# Side-chain substitutions in a nanobody against a Hyphomicrobiales toxin

The starting design was a 120-residue nanobody, modelled against the N-terminal strand and a neighbouring helix of a toxin from Hyphomicrobiales.

Target sequence: MDIRWSDEKNDLLKLKFGFGFERIIIALSDGKLLSDRHHVNEERYPHQRQLIIEIEAYAFVVPYVETEDGIFLKTFFPSRKATRDYLKGEAP

Starting nanobody: DVQLVESGGGLVQAGGSLGLSCAASGTIAEDSILGWYRQAPGKQREMVATSIIGRPINYADSAKGRFTISRDNAKNTVYLQMNSLKPEDTAVYYCNYIPYIGSNYVRDYWGQGTQVTVSS

Structure prediction before any mutation:
Amino acid sequence: MDIRWSDEKNDLLKLKFGFGFERIIIALSDGKLLSDRHHVNEERYPHQRQLIIEIEAYAFVVPYVETEDGIFLKTFFPSRKATRDYLKGEAP
Amino acid sequence: DVQLVESGGGLVQAGGSLGLSCAASGTIAEDSILGWYRQAPGKQREMVATSIIGRPINYADSAKGRFTISRDNAKNTVYLQMNSLKPEDTAVYYCNYIPYIGSNYVRDYWGQGTQVTVSS
């Protein structure tokens, strides 16, 4: 499976967060995928999906699209809601 | 194109040990991600151990203290030493290799897997 992204977007993300999509690949490999979900309205947005990834105890949303030979990562952003829903809402 | 072949699986009693090997058909890139994953019947594939240059080795909680990932670059081989095996470790074990193909492009390679069965 091929995983691709835009160099230009990656440079902008590195400027904003201090890391780029390379860190997403590491998190996937480390078993830090919390969810792989599609838009609530699949009929209206059938091609939009989101990875929910844990990085250093915080949740990031990674919008992506499927391609013929893999996926294309569009961007990522931290999510307070996803952190609460997937990481902080769970008690032993 | 890279091929990965796992070996070393088999049947072992609880408390026993197995060493798994993953032979790559070519040179393993130094800056690549290497990993071992497993999939038990009816469950999703889960990470067991990952090795990434410049970072501490990461183990799943279920593997910490019992399993050790290592590599031999001269032989293009990745290893998983499994000690103190439990019936819950029963699964097909997969080798995973993720090299950069370009600055914005990785390819995710998987082996065909080797069966590990731990009897009580």

Every structure and binding outcome here was computed, not measured. Residues are numbered sequentially along each chain, without an antibody numbering scheme.

The binder's third hypervariable loop, CDR3, ran alongside the target strand, with Asn104, Val106 and Asp108 forming backbone hydrogen bonds to target Trp5, Ile3 and Met1, respectively. Between them, binder Tyr105 lay against target Asp2 and Arg4, and binder Arg107 paired with Asp2. CDR1, CDR2 and the framework covered the target helix at Ile25, Ile26, Ser29 and Asp30.

## Round 1: Ser103Lys

Binder Ser103, in CDR3, hydrogen-bonded to target Asp7. After its replacement by lysine, the binder was predicted to bind more tightly, and the variant became the current lead. Lys103 rested against Asp7 and formed a salt bridge with it. A long, positive side chain probably complemented this carboxylate better than a short, neutral one.

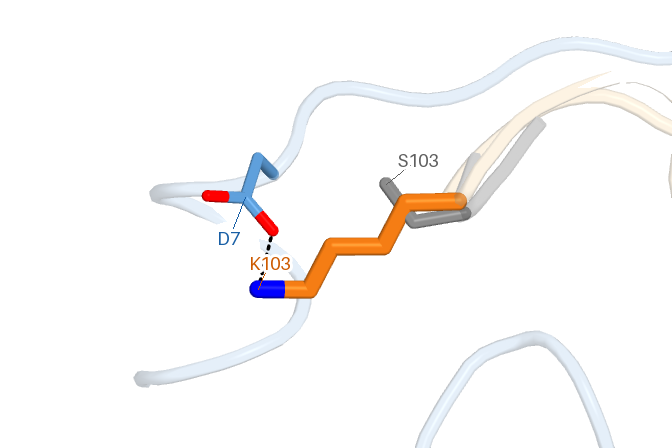
Ser103Lys beside target Asp7, with the old side chain in gray, the new one in orange and the target residue in blue. Throughout, dashed lines are the polar contacts of just the one model drawn; only those that persist from model to model count as bonds in the text.

## Round 2: Ile33Met and Tyr100Lys

Two substitutions were made together. Ile33, in CDR1, touched target Ile25, Ile26 and Ser29, while Tyr100, in CDR3, touched target Trp5 and Glu22. The predicted outcome was a steep decline in binding, and the lead was kept. The variant could not be placed reliably on the target. Flexible chains may have fitted less well than the branched and aromatic groups they replaced.

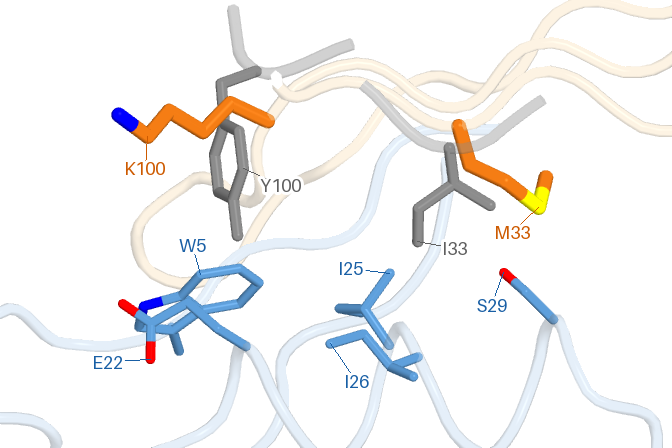
Ile33Met and Tyr100Lys overlaid on the earlier pose, near target Trp5, Glu22, Ile25, Ile26 and Ser29.

## Round 3: Asn58Ser and Asn104Phe

Binder Asn58, in CDR2, hydrogen-bonded to target Asp30, and Asn104 to target Trp5 and Asp7. When the serine and phenylalanine variant was compared with the current lead, the predicted advantage lay heavily with the lead. No dependable binding geometry emerged. Losing the hydrogen-bonding amides was a plausible cause, although the two effects could not be separated.

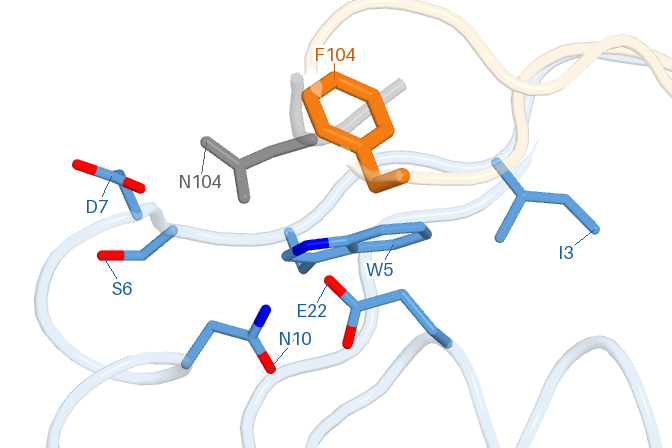
Asn104Phe overlaid on the earlier pose, near target Trp5, Asp7 and Asn10.

## Round 4: Asn58Lys and Tyr105Glu

Lysine replaced Asn58, the partner of target Asp30, and glutamate replaced Tyr105, which hydrogen-bonded to target Asp2 and Arg4. Predicted affinity was greatly diminished relative to the current lead, and the new contacts were uncertain. Lysine might have suited Asp30, but glutamate removed an aromatic surface and may have been repelled by Asp2.

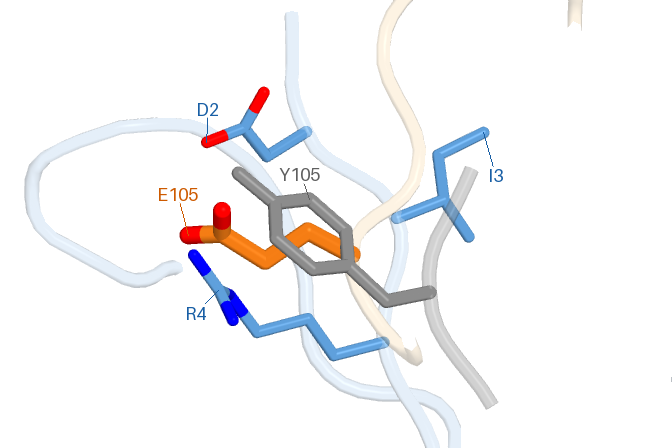
Tyr105Glu overlaid on the earlier pose, near target Asp2, Ile3 and Arg4.

## Round 5: Arg107Pro

Binder Arg107 formed a salt bridge with target Asp2. Introducing proline here was expected to make binding much weaker, and the model gave no trustworthy placement. Proline has no charge, lacks a backbone amide hydrogen and restricts the chain, so it could have disrupted both the ion pair and the adjacent strand pairing.

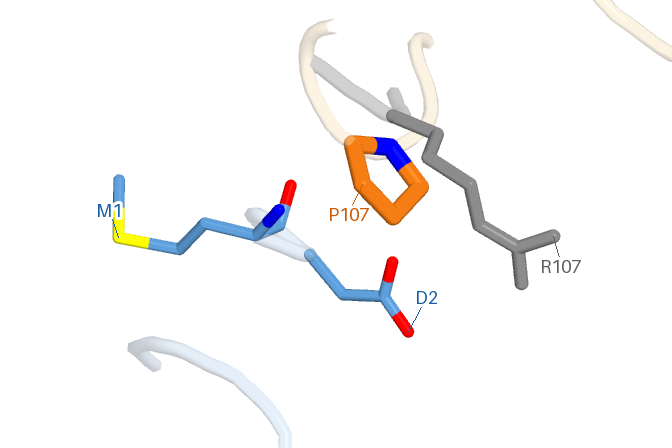
Arg107Pro overlaid on the earlier pose, near target Met1 and Asp2.

## Round 6: Asn58Thr and Asn104Asp

Threonine replaced Asn58 opposite target Asp30, and aspartate replaced Asn104 opposite target Trp5 and Asp7. For this variant, computed affinity fell far below that of the current lead, and its position was unresolved. Aspartate resembles asparagine in shape but exchanges a hydrogen-bond donor for a negative charge, probably a poor match for Asp7. The threonine may also have contributed.

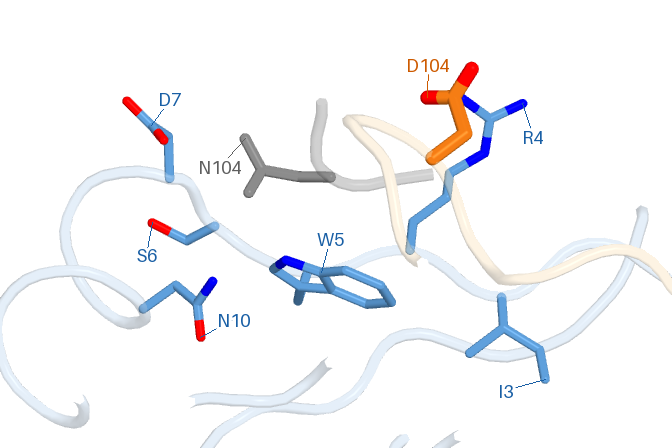
Asn104Asp overlaid on the earlier pose, near target Trp5, Ser6 and Asp7.

## Round 7: Asn104Asp and Arg107Ala

Asn104, beside target Trp5 and Asp7, again became aspartate, while alanine replaced Arg107, the partner of target Asp2. After these substitutions, the binder was predicted to bind far more loosely. Its contacts could not be assigned, but both changes made CDR3 more negative, which would be expected to disfavour an approach to two target aspartates.

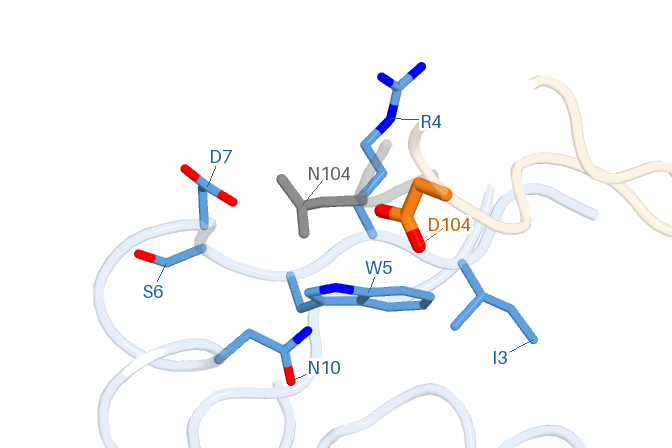
Asn104Asp overlaid on the earlier pose, near target Arg4, Trp5, Asp7 and Asn10.

## Round 8: Arg55His and Tyr105Asp

Binder Arg55, in CDR2, leaned on target Ile26 close to the similarly charged target Arg23. Tyr105 covered target Asp2 and Arg4. With histidine and aspartate in their places, the predicted outcome was a large decline, without a well-defined complex. Any relief of repulsion at Arg23 may have been outweighed by lost packing and a new carboxylate near Asp2.

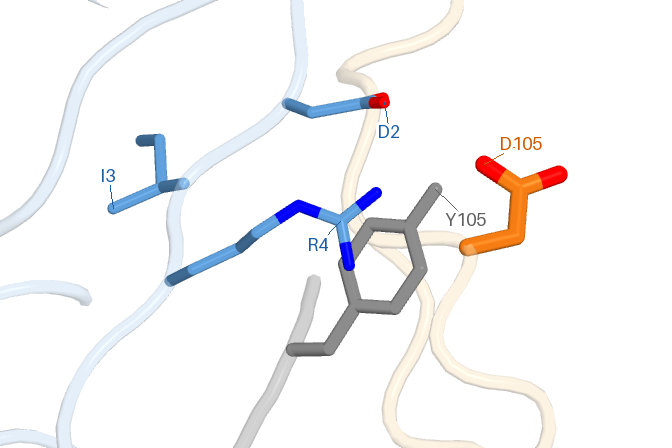
Tyr105Asp overlaid on the earlier pose, near target Asp2, Ile3 and Arg4.

## Round 9: Arg55Gly and Ile98Glu

Glycine replaced Arg55 beside target Arg23 and Ile26, and glutamate replaced Ile98, a CDR3 residue that only grazed target Ile25 and Ser29. The computed comparison strongly favoured the current lead, and the variant's orientation remained in doubt. Glycine offered no side chain to cover Ile26, and glutamate may have brought a charge into largely nonpolar surroundings.

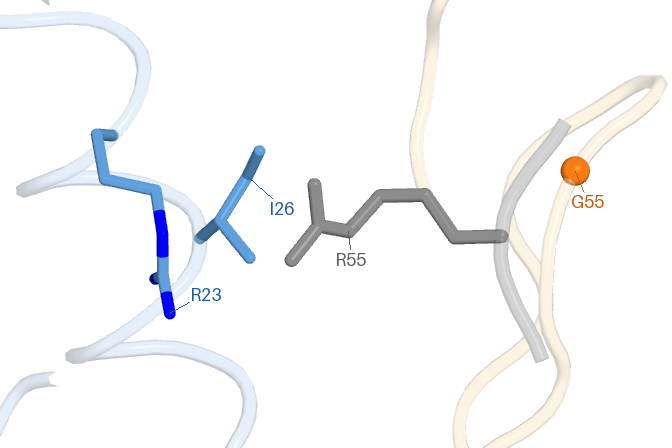
Arg55Gly overlaid on the earlier pose, near target Arg23 and Ile26.

## Round 10: Arg55Asp and Arg107Met

Two binder arginines were replaced: Arg55, near target Arg23 and Ile26, and Arg107, paired with target Asp2. Predicted affinity was sharply reduced, and no reliable arrangement was found. Aspartate could in principle attract Arg23, but it offered little nonpolar surface to Ile26, and methionine could not preserve the salt bridge. Either loss might have mattered.

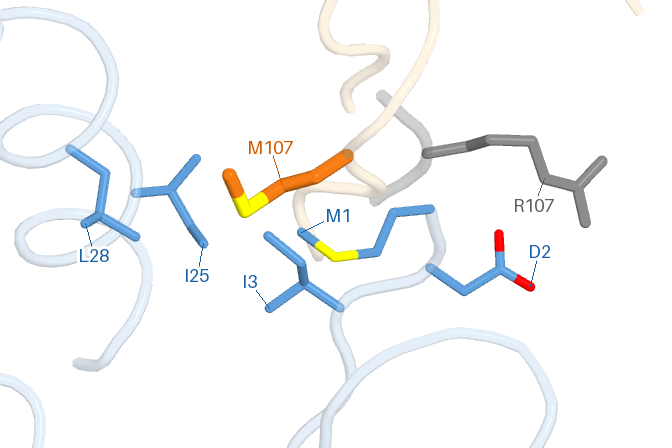
Arg107Met overlaid on the earlier pose, near target Met1, Asp2 and Ile3.

## Round 11: Ile52Phe and Arg107His

Binder Ile52, in CDR2, touched target Ile26, and Arg107 paired with target Asp2. Introducing phenylalanine and histidine was expected to weaken binding greatly. The modelled complex was too uncertain to interpret. The phenyl ring may have crowded the helix, and histidine, shorter and mostly neutral, was probably a poor substitute for arginine.

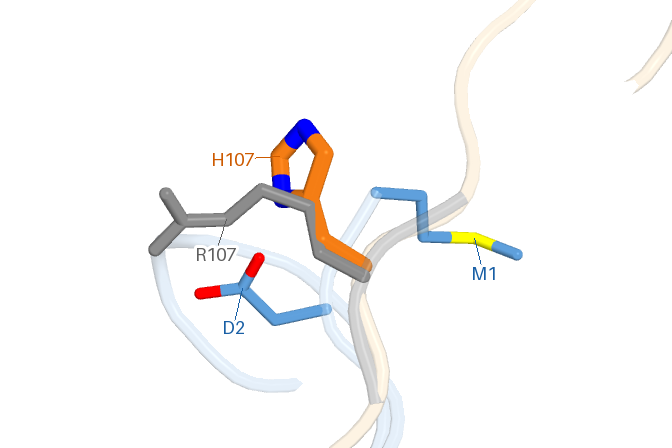
Arg107His with target Met1 and Asp2.

## Round 12: Tyr100Asp and Asn104Glu

Acidic residues replaced Tyr100, which contacted target Trp5 and Glu22, and Asn104, which bonded to target Trp5 and Asp7. For this variant, predicted affinity fell steeply relative to the current lead. No convincing placement was obtained, but repulsion from Glu22 and Asp7, together with loss of the aromatic ring, offered a reasonable explanation.

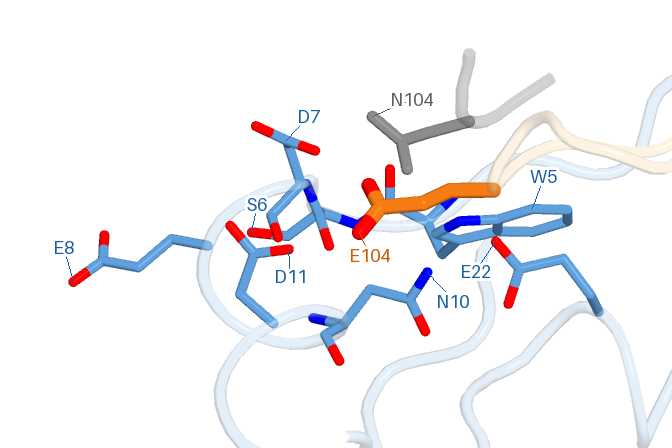
Asn104Glu overlaid on the earlier pose, near target Trp5, Asp7 and Glu22.

## Round 13: Ile52Met and Tyr100Phe

Methionine replaced Ile52 against target Ile26, and phenylalanine replaced Tyr100 against target Trp5 and Glu22. After these substitutions, the binder was predicted to bind much more tightly, and both joined Lys103 in the current lead.

Met52 still touched Ile26, while Phe100 lay against target Glu22 and Ile25. Removing the hydroxyl may have let the ring settle onto a more hydrophobic surface, though this round alone could not apportion the gain. Elsewhere, binder Lys103 lost its salt bridge and gained a backbone hydrogen bond to target Trp5. Binder Tyr105 lost its hydrogen bonds to target Asp2 and Arg4, and binder Arg107 came near the like charge of Arg4. The improvement thus came despite the loss of several attractive polar contacts.

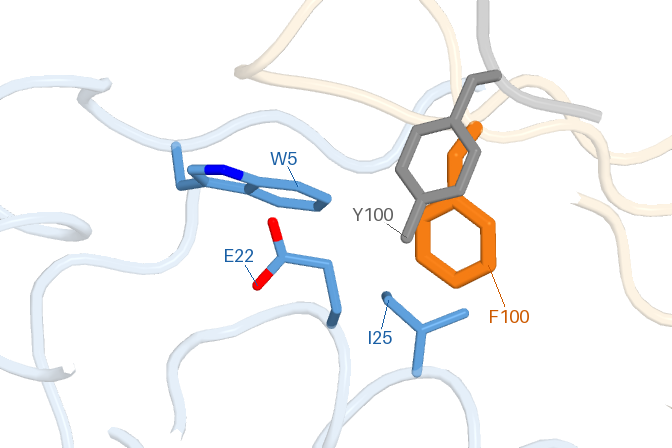
Tyr100Phe with target Trp5, Glu22 and Ile25.

## Round 14: Arg55Trp and Val106Phe

Aromatic residues replaced Arg55, beside target Arg23 and Ile26, and Val106, which paired with the backbone of target Ile3 and nestled against Ile3 and Ile25. The predicted outcome was a severe decline, with no secure binding geometry. The space around valine may have been too small for a ring, although the bulky tryptophan could also have been responsible.

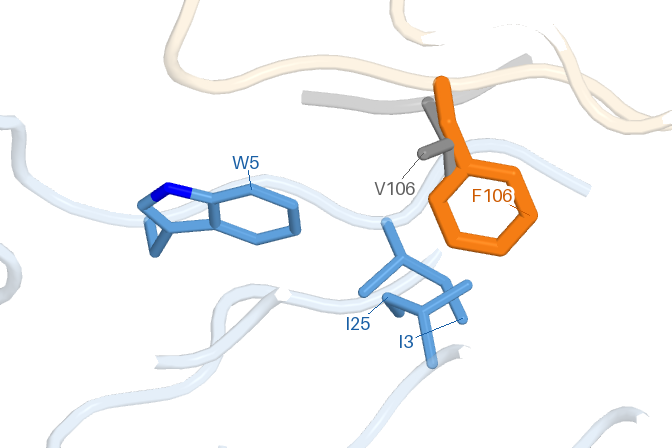
Val106Phe with target Ile3, Trp5 and Ile25.

## Round 15: Phe100Tyr

Binder Phe100, in contact with target Glu22 and Ile25, was returned to tyrosine while Met52 stayed. The predicted advantage went to the current lead by a wide margin.

Tyr100 exchanged the Ile25 contact for target Trp5, and binder Lys103 recovered its salt bridge to target Asp7 while losing its backbone bond to Trp5. This reversion isolated the hydroxyl, implying that phenylalanine supplied much of the gain in round 13. Neither the restored ion pair nor the separation of binder Arg107 from target Arg4 made up the difference.

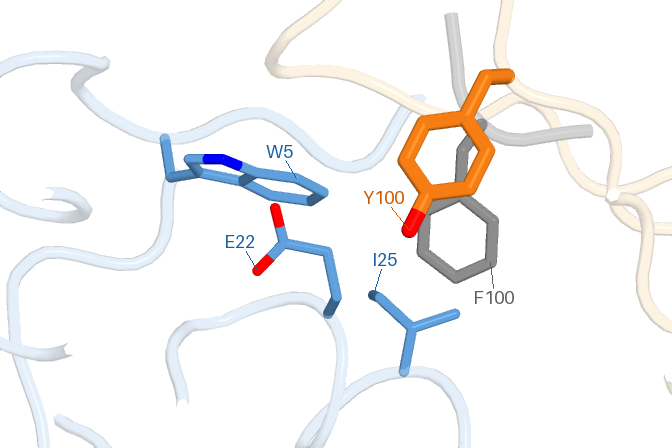
Phe100Tyr with target Trp5, Glu22 and Ile25.

## Round 16: Glu30Asp and Asp108Val

The binder's Glu30, in CDR1, had no persistent contact with the target, while Asp108 made a backbone hydrogen bond to target Met1. With aspartate and valine in their places, predicted affinity improved, and both were carried into the current lead.

Binder Asp30 also made no lasting contact, and Val108 kept the same backbone bond, so the contacts did not explain the gain. Valine's preference for strands, or the removal of negative charge near target Asp2, may have helped, but neither substitution was tested alone.

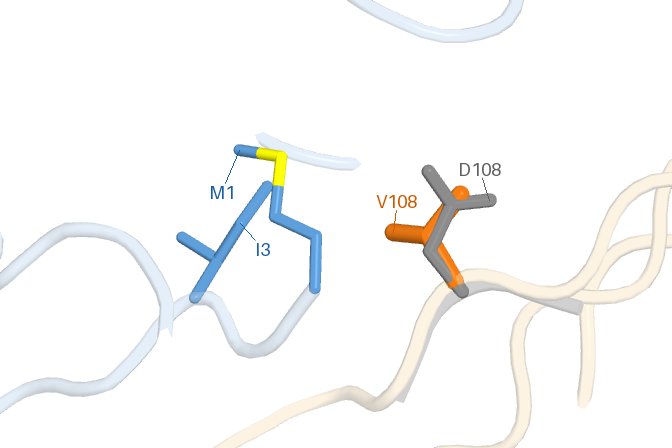
Asp108Val with target Met1 and Ile3.

## Round 17: Lys103Tyr and Tyr105Trp

Binder Lys103 made a backbone hydrogen bond to target Trp5, and Tyr105 lay across target Asp2 and Arg4. For the variant with tyrosine and tryptophan, computed affinity stayed about level, and the current lead was retained. Both new residues preserved these contacts, and binder Asn104 gained contact with target Asp7. Position 103 apparently no longer depended on its charge, and position 105 seemed to accept a larger ring.

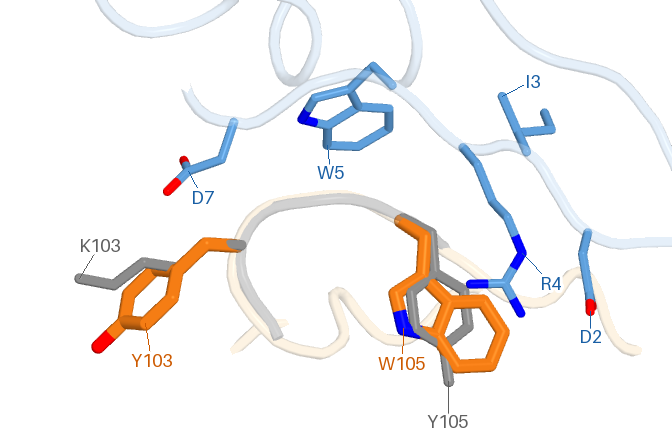
Lys103Tyr and Tyr105Trp with target Asp2, Arg4, Trp5 and Asp7.

## The resulting design and the target's preferences

The best design was the lead from round 16, carrying Glu30Asp, Ile52Met, Tyr100Phe, Ser103Lys and Asp108Val. It had a confidently modelled interface and was predicted to bind far better than the starting nanobody.

Final nanobody: DVQLVESGGGLVQAGGSLGLSCAASGTIADDSILGWYRQAPGKQREMVATSMIGRPINYADSAKGRFTISRDNAKNTVYLQMNSLKPEDTAVYYCNYIPFIGKNYVRVYWGQGTQVTVSS

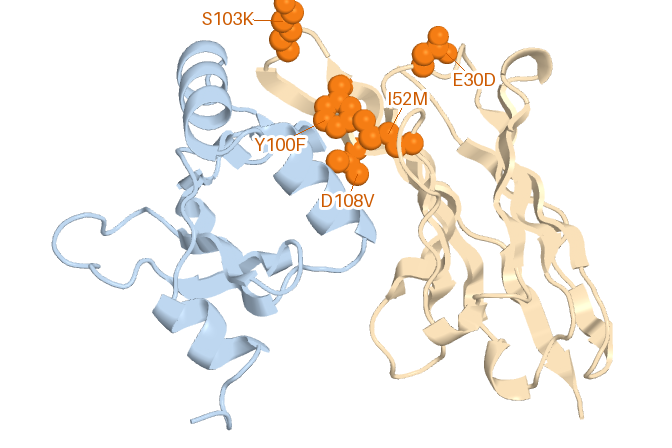
The final complex, with the target in pale blue, the binder in pale orange and the substituted side chains as orange spheres.

The predictions favoured a CDR3 whose backbone paired with target Trp5, Ile3 and Met1 through positions 104, 106 and 108, occupied by asparagine and two valines. The clearest side-chain preference was for phenylalanine over tyrosine at 100, where the final ring touched target Trp5, Glu22 and Ile25. An aromatic residue at 105 and arginine at 107 suited the surface around target Asp2. Lysine at 103 helped initially but later appeared replaceable.

On the target helix, the favoured design placed nonpolar Ile33 and Met52, along with Arg55, against Ile26. Binder Tyr37 hydrogen-bonded to the backbone of target Ser29, and binder Thr50 and Asn58 to target Asp30.

The predictions disfavoured proline at 107 directly. The other warnings came from paired substitutions and were therefore less certain: they argued against acidic residues at binder positions 98, 100, 104 and 105, bulky rings at 52, 104 and 106, and giving up Arg55, Asn58 or the salt bridge from Arg107.